# A nanobody against an HTH gntR-type domain protein

The starting design is a nanobody that lays its CDR loops and part of its framework against a mostly helical patch of its target, an HTH gntR-type domain-containing protein from an unclassified Phenylobacterium. All structures and binding effects here are computed, not measured.

Target sequence: MAIRRLEPYRHAVTDLRDRLRTGVLAPGTRIVAKDVSEDLGLSPTPVREAMARLAGEGLLVERRGDGFFVRVPTAPYLAELYRLSLVILLEAQQGERRPRPDLSLVLGGEAQRDPVRAVERLFLAWAGESEGTALGAFYGLVLNQLGPVRRVEAQLLPDLAAEAQALVALAEVPNDHLRRDALTEFHARRVPFAAALAQLLAPADDG

Starting nanobody: EVQLVESGGGLVQAGGSLRLSCVASGIDIEKSIMAWYRQPPGNERDWVATIVEELKRYADSVKGRFTVSRDNAKNTLYLQMNSLEPEDTATYYCWDFKYNIWGQGTLVTVSS

The two are predicted to dock like this:
């Protein structure tokens, strides 16, 4: 019987990325390879390699002499992430696009229970992530950095479930203009809140 | 000014029918993603139906009994509710994706 398990490096990358993009590891937190190694039951080498990769993906920041920290996005940085999300999605959705009732089938229930995740999955699919495109790859980097932001949005933006339901239904419709308009409005609605969202993510003052 | 105004609610006996209207101002409903929601007494808002162009989607609890539609000339969204049950008692709201606005709601009471 073949036993399938992740290689230690991929295990560390997957675990850390999931905790970073969901905000379980809070912005500003120092990440120590020894602690992660003990938590995951891995040796430190694959963990350090995973942390270096995640710094390259923009989820961690190396501070000279102090190691790795979870990124604390500034308001301008967040606004740029939302704008970049829109630019990539609009480019990926250029031209004729076939309706995706397969996405609506998969995401329909999730839109109510976990609207943030439902929209993340929809946007990854629309960016072409599963097709190995450059747009999909870069979208994945942007989406992961927005992950913690999206999960505090409900404190400032009402009705995320209504929004998710509408977007998932839109995946079944062949109207490119309507899809592009909805993408534009989704992002435009968020950009003015970048400062307030950055404040919600800011680490507590230790002083 | 963008505004949504629901009407047509009232008291109805179980098994009855009712048609709700949502008149939109400042929005072209033909080019909109719109939905009906309801809020039962003491509960959160629940999704009822969404309309996008010709696509109509319904919550499982109302499938086969409710129909969403629109009249573009009157800029009005409708919800036809048939075979009403006491569990359908709620305040019904229409919602627009673009402006993320709700109407003020219209109360539907279904007596047993």

Numbering is sequential along each chain and follows no antibody scheme. At the center, the nanobody's Ile33, Trp95 and Phe97 gather around target Ala166 and its neighbors. To one side, CDR2 meets target Glu172, Val173 and Asn175; to the other, the CDR3 backbone hydrogen-bonds to target Arg189. Framework residues Tyr37, Trp47 and Trp102 rest on target Ala162, Gln165 and Asp159, respectively.

Each variant is made from, and compared with, the best design so far, called the working design.

## CDR2 and the flank of CDR3

What happens with Leu55→Pro in the nanobody's CDR2? The modelled interaction gets much weaker. Leucine covers target Ala169, Glu172 and Val173, whereas proline no longer reaches Ala169. Nearby, the nanobody's Glu53 shifts its packing from target Val173 and Asn175 to Leu178, suggesting that proline's rigid ring disturbs the loop.

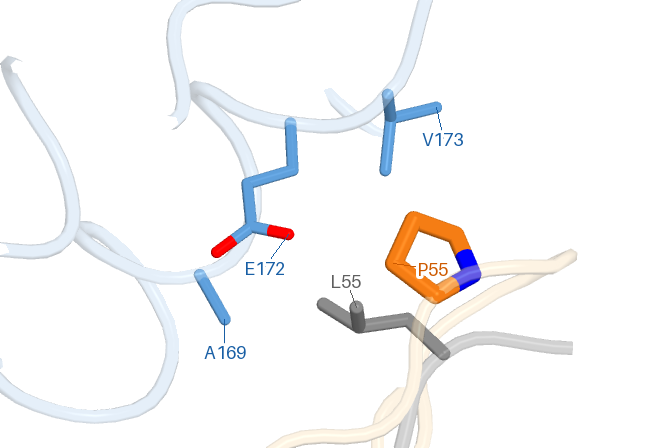
Leu55→Pro is shown with the old side chain in gray, the new one in orange, and target Ala169, Glu172 and Val173 in blue. In every panel, a dashed line is a polar contact in that particular model; some don't hold up in repeat predictions, and the text doesn't count them.

How does Asn100→Lys fare in CDR3? It brings a predicted loss. Asparagine only grazes target Pro158, Asp159 and Arg189. Lysine forms a salt bridge with target Glu163, but also presses its positive charge close to Arg189, whose hydrogen bonds to the CDR3 backbone disappear. The repulsion may outweigh the new attraction.

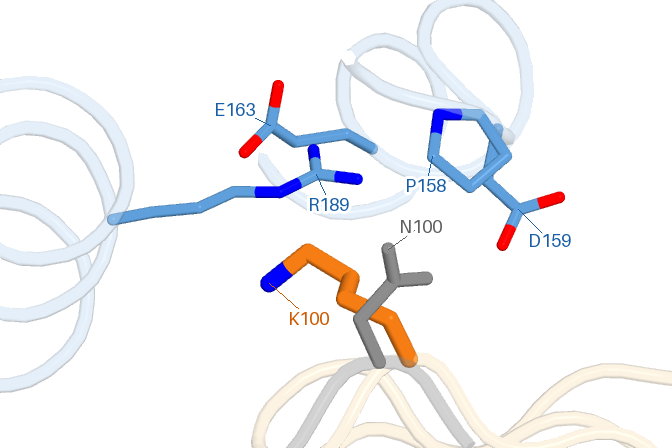
Asn100→Lys is shown beside target Pro158, Asp159, Glu163 and Arg189.

Back in CDR2, what comes of Arg57→Pro? The predicted loss is large. Arginine makes a salt bridge with target Glu172, while proline has no lasting contact with the target, and the nanobody's Glu53 stops packing against target Val173 and Asn175. Both the missing charge and the constrained backbone could contribute.

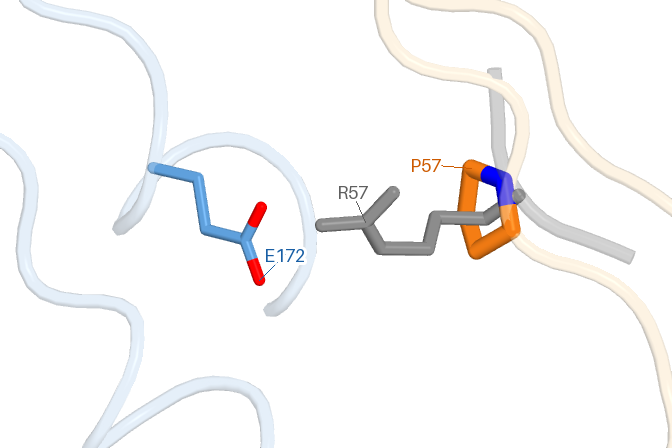
Arg57→Pro appears with target Glu172.

## CDR3 against the target helices

What does Phe97→Glu do in the middle of CDR3? It greatly weakens the modelled interaction. The phenylalanine ring lies among target Glu163, Ala166, Leu167 and Ala182; with glutamate, the nanobody cannot be placed reliably. A carboxylate is costly to bury and would probably be repelled by Glu163 as well.

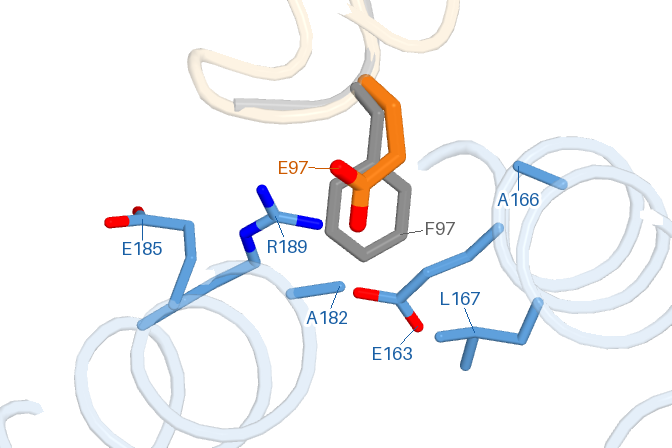
The Phe97→Glu variant is laid onto the earlier design's pose, among target Glu163, Ala166, Leu167 and Ala182.

And Phe97→Pro, at the same spot? This too is a large predicted loss, and the binding arrangement is again uncertain. Proline is nonpolar, but its ring curls back onto the backbone and probably cannot fill the space between target Leu167 and Ala182. It may also bend CDR3.

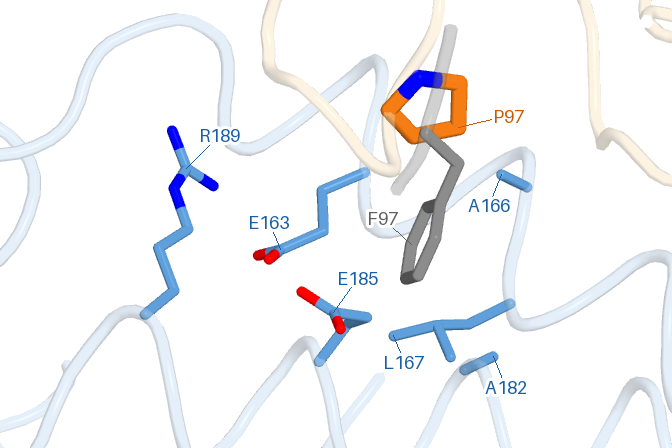
Phe97→Pro is drawn with target Glu163, Ala166, Leu167, Ala182, Glu185 and Arg189.

One residue along, what would you expect from Lys98→Leu? The modelled interaction becomes far weaker. Lysine rests against target Glu185 while its backbone hydrogen-bonds to target Arg189. Losing a positive charge near an acidic surface may matter, but the variant yields no dependable complex, so its contacts cannot settle the cause.

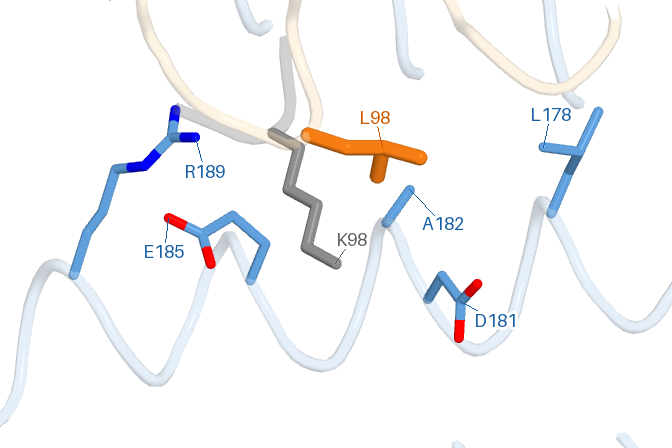
Lys98→Leu is shown near target Leu178, Asp181, Ala182, Glu185 and Arg189.

How about Trp95→Asn, at the base of CDR3? A large predicted loss follows. Tryptophan spreads across target Ala162, Glu163 and Ala166, and with asparagine no convincing placement emerges. Small alanines leave room on a helix face for a broad ring, and a short polar side chain probably leaves that room empty.

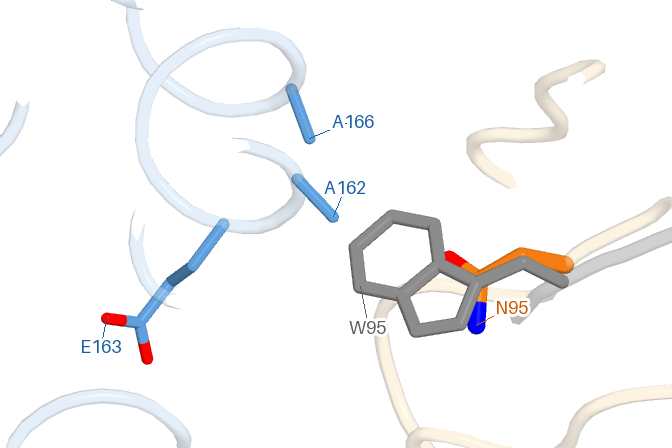
Trp95→Asn appears against target Ala162, Glu163 and Ala166.

## CDR2 and the target loop around Asn175

Where does Glu53→Thr in CDR2 take the design? The modelled interaction gets weaker. Glutamate lies against target Val173 and Asn175 and hydrogen-bonds to the latter. Threonine leaves this loop for target Leu178, which loses its contact with the nanobody's Ile33. The short, branched side chain seems poorly shaped to reach the loop.

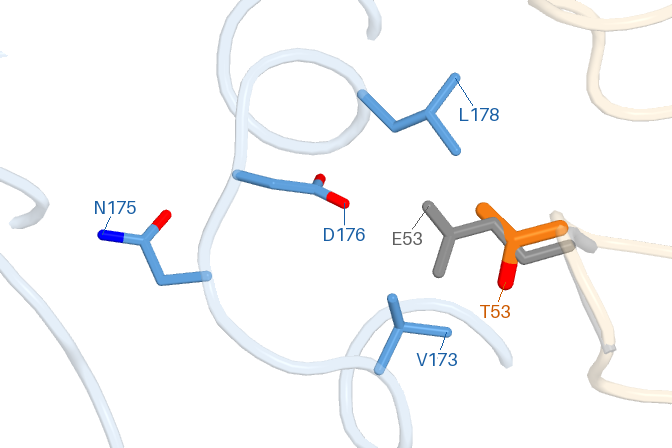
Glu53→Thr is shown with target Val173, Asn175, Asp176 and Leu178.

What if the mutation is Glu53→Gln? Predicted binding is essentially unchanged, so the starting sequence remains the working design. Glutamine gives up target Val173 and the hydrogen bond, but still lies against Asn175 and adds Leu178. Negative charge therefore looks dispensable here, and staying in touch with the loop may matter more.

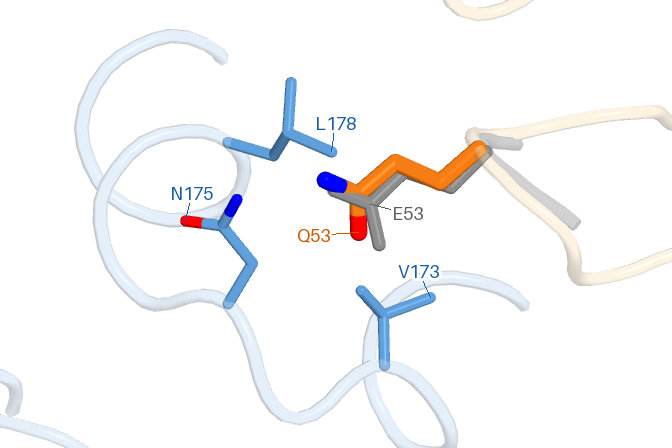
Glu53→Gln is drawn beside target Val173, Asn175 and Leu178.

## The charged rim around target Arg189

Returning to CDR3, what follows from Asn100→His? The result is a predicted gain, and His100 enters the working design. Where asparagine hardly met the target, histidine settles against Glu163 and Arg189. The backbone hydrogen bonds to Arg189 vanish, just as with lysine, so their loss alone is unlikely to explain that earlier result. A flat, mostly neutral ring plausibly adds contact without repelling the arginine.

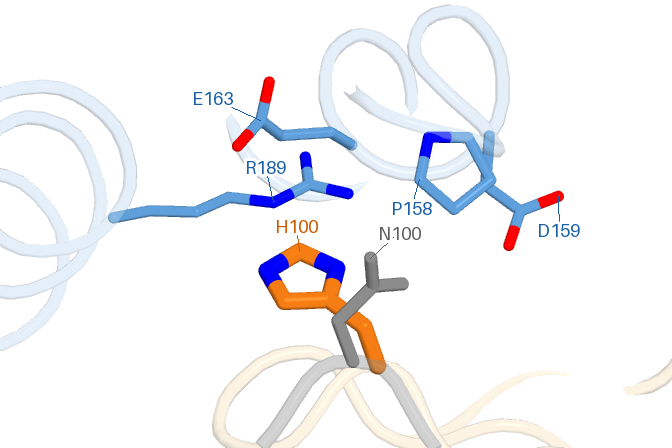
Asn100→His is shown among target Pro158, Asp159, Glu163 and Arg189.

From there, which way does His100→Asp go? The modelled interaction weakens sharply, and histidine stays. Aspartate loses the packing against target Glu163 and Arg189 and sits near the like-charged Asp159. Hydrogen bonds appear elsewhere, including one from the nanobody's Phe97 backbone to Arg189, but do not compensate. This mixed rim seems to hold a repelling neighbor for either charge.

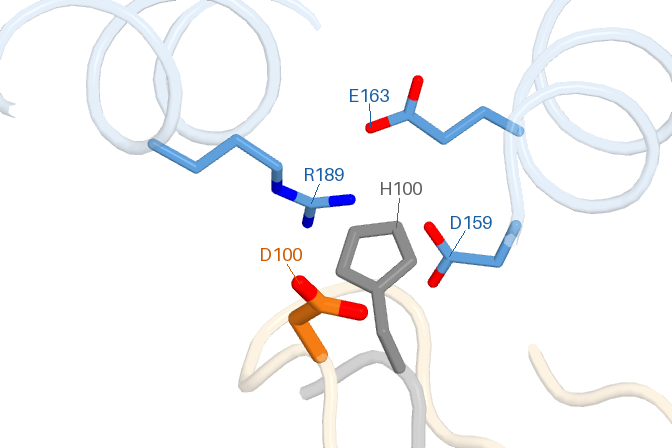
His100→Asp appears with target Asp159, Glu163 and Arg189.

## From the target loop to the helix face

What does Glu53→Asp do in CDR2? The modelled interaction gets stronger, and Asp53 is carried forward with His100. Aspartate keeps the contact with target Val173 and the hydrogen bond to Asn175, though it packs less against the latter. Next door, the nanobody's Val52 gains target Ala169. Making the same bond with a shorter side chain may let CDR2 sit more snugly.

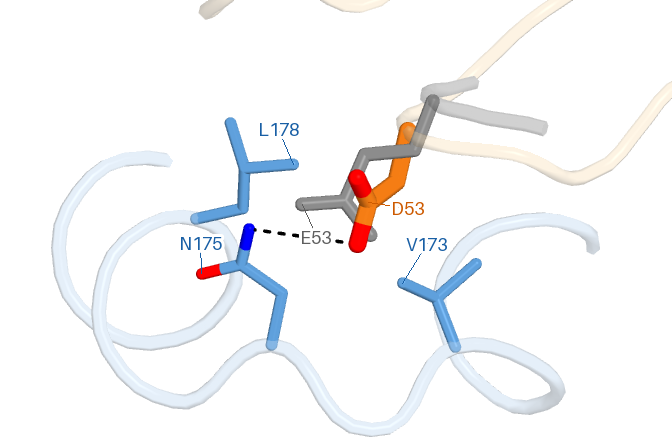
Glu53→Asp is shown next to target Val173, Asn175 and Leu178.

How does the interface respond to Ile33→Glu in CDR1? It suffers a large predicted loss. Isoleucine sits on target Ala166 and Leu170, while the glutamate variant has no reliable position on the target. Those nonpolar side chains offer a charge no partner, which probably explains the result.

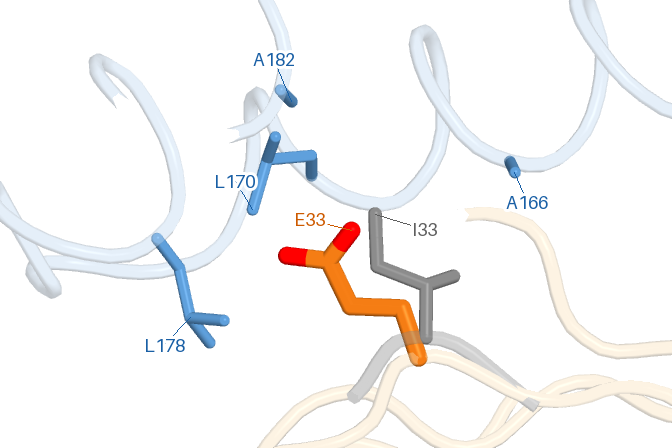
The Ile33→Glu variant is laid onto the earlier design's pose, with target Ala166, Leu170, Leu178 and Ala182.

What about Phe97→Ser in CDR3? The modelled interaction is much weaker. Of the surface that phenylalanine covers, target Glu163, Ala166, Leu167 and Ala182, serine merely brushes Ala166. Charged, rigid and small polar replacements have all fared badly, pointing to the missing bulky ring as the common cause.

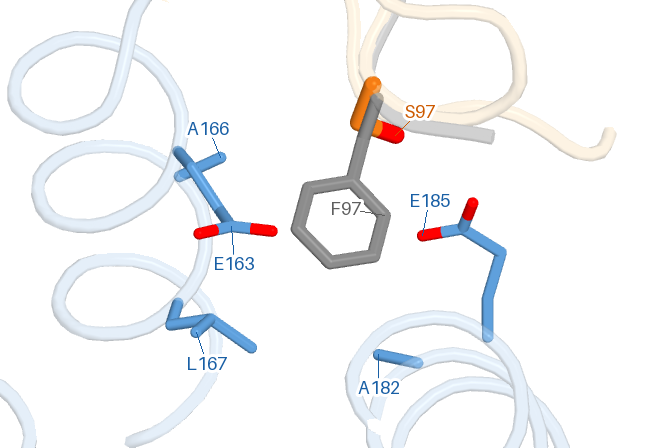
Phe97→Ser is drawn with target Glu163, Ala166, Leu167, Ala182 and Glu185.

## The outer part of CDR1 and the body of CDR3

What is the effect of Ile29→Val in CDR1? Predicted binding holds about level, and the working design keeps isoleucine. Neither side chain makes sustained contact with the target. Some packing shifts elsewhere, such as the nanobody's Val52 trading target Ala169 for Leu170, with no evident net benefit.

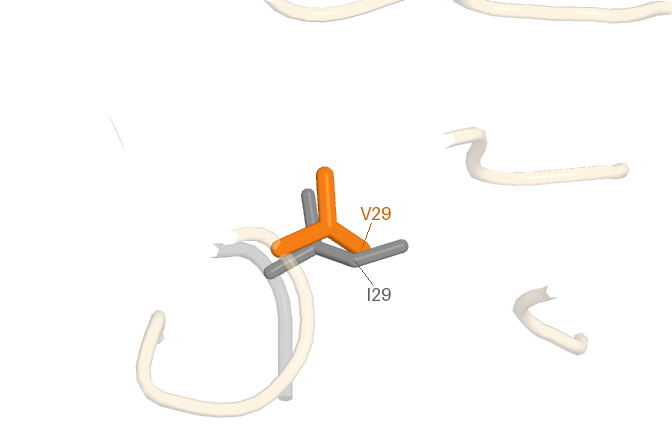
Ile29→Val is shown with no target residue close enough to draw.

And Lys98→Phe in CDR3? It gives a predicted gain, and Phe98 joins the working design. Lysine touches only target Glu185, whereas the ring extends along the helix over Leu178, Asp181, Ala182 and Glu185. The nanobody's Phe97 now also meets Glu185, and His100 hydrogen-bonds to it while leaving target Glu163. Since leucine fared badly here, aromatic size and shape may matter more than hydrophobicity alone, although leucine was tried without His100 and Asp53.

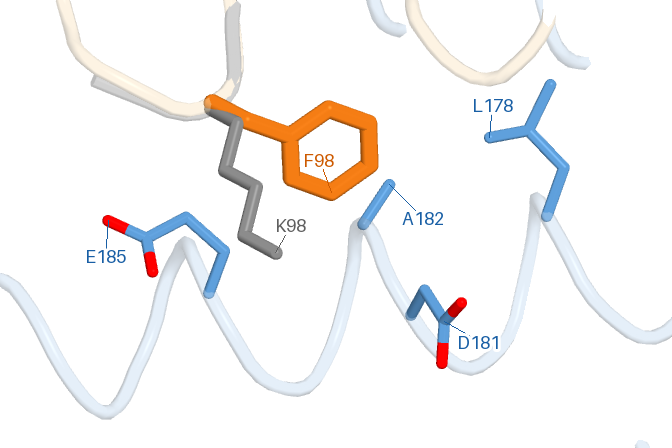
Lys98→Phe appears alongside target Leu178, Asp181, Ala182 and Glu185.

How does Trp95→Met compare, at the base of CDR3? The modelled interaction gets weaker, so tryptophan stays. Methionine keeps target Ala162 but lets go of Glu163 and Ala166. A flexible nonpolar chain apparently covers only part of the helix face that the broad ring spans.

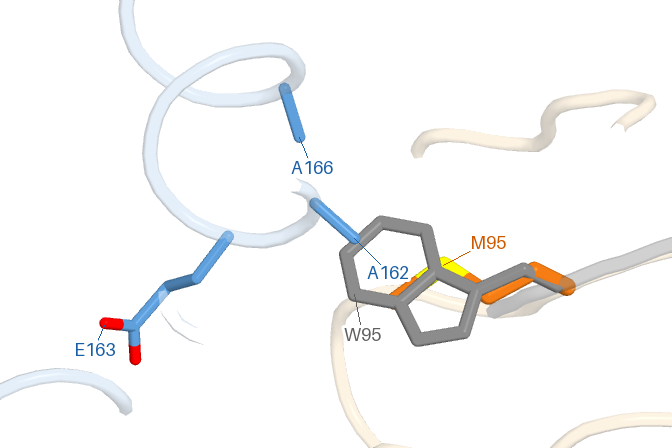
Trp95→Met is shown against target Ala162, Glu163 and Ala166.

## The interface as a whole

The best design carries Glu53→Asp, Lys98→Phe and Asn100→His. Its modelled interaction is much stronger than that of the starting design, and its interface is predicted with confidence.

Final nanobody: EVQLVESGGGLVQAGGSLRLSCVASGIDIEKSIMAWYRQPPGNERDWVATIVDELKRYADSVKGRFTVSRDNAKNTLYLQMNSLEPEDTATYYCWDFFYHIWGQGTLVTVSS

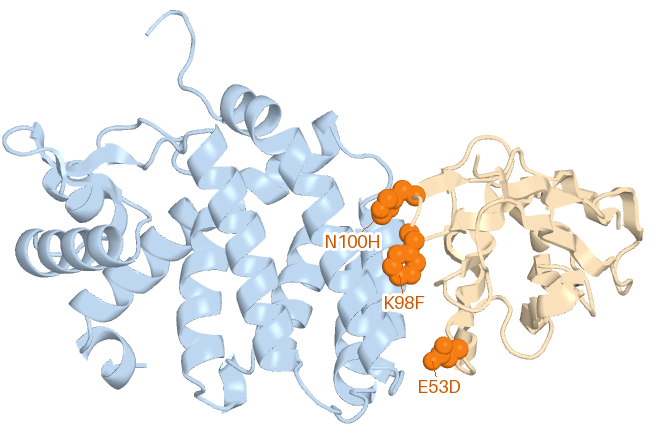
The whole final complex is shown with the target in pale blue, the nanobody in pale orange, and the side chains that differ from the start as orange spheres.

What, then, does this target want from a binder? At the center, the predictions favor large nonpolar surfaces on its helices: Trp95 over target Ala162 and Ala166, Phe97 between Leu167 and Ala182, and Ile33 against Leu170. An aromatic ring at binder position 98 extends that cover from target Leu178 to Glu185.

At the edges, they favor side chains matched to their neighbors. These are histidine at binder position 100 beside target Glu185 and Arg189, aspartate at 53 to hydrogen-bond with Asn175, leucine at 55 over Ala169 and Val173, and arginine at 57 to pair with Glu172. The framework contacts of Tyr37, Trp47 and Trp102 persist, though no variant tests them.

In the binder, the predictions argue against proline at 55, 57 or 97, glutamate at 33 or 97, smaller side chains at 95 or 97, threonine at 53, leucine at 98, and a full charge of either sign at 100.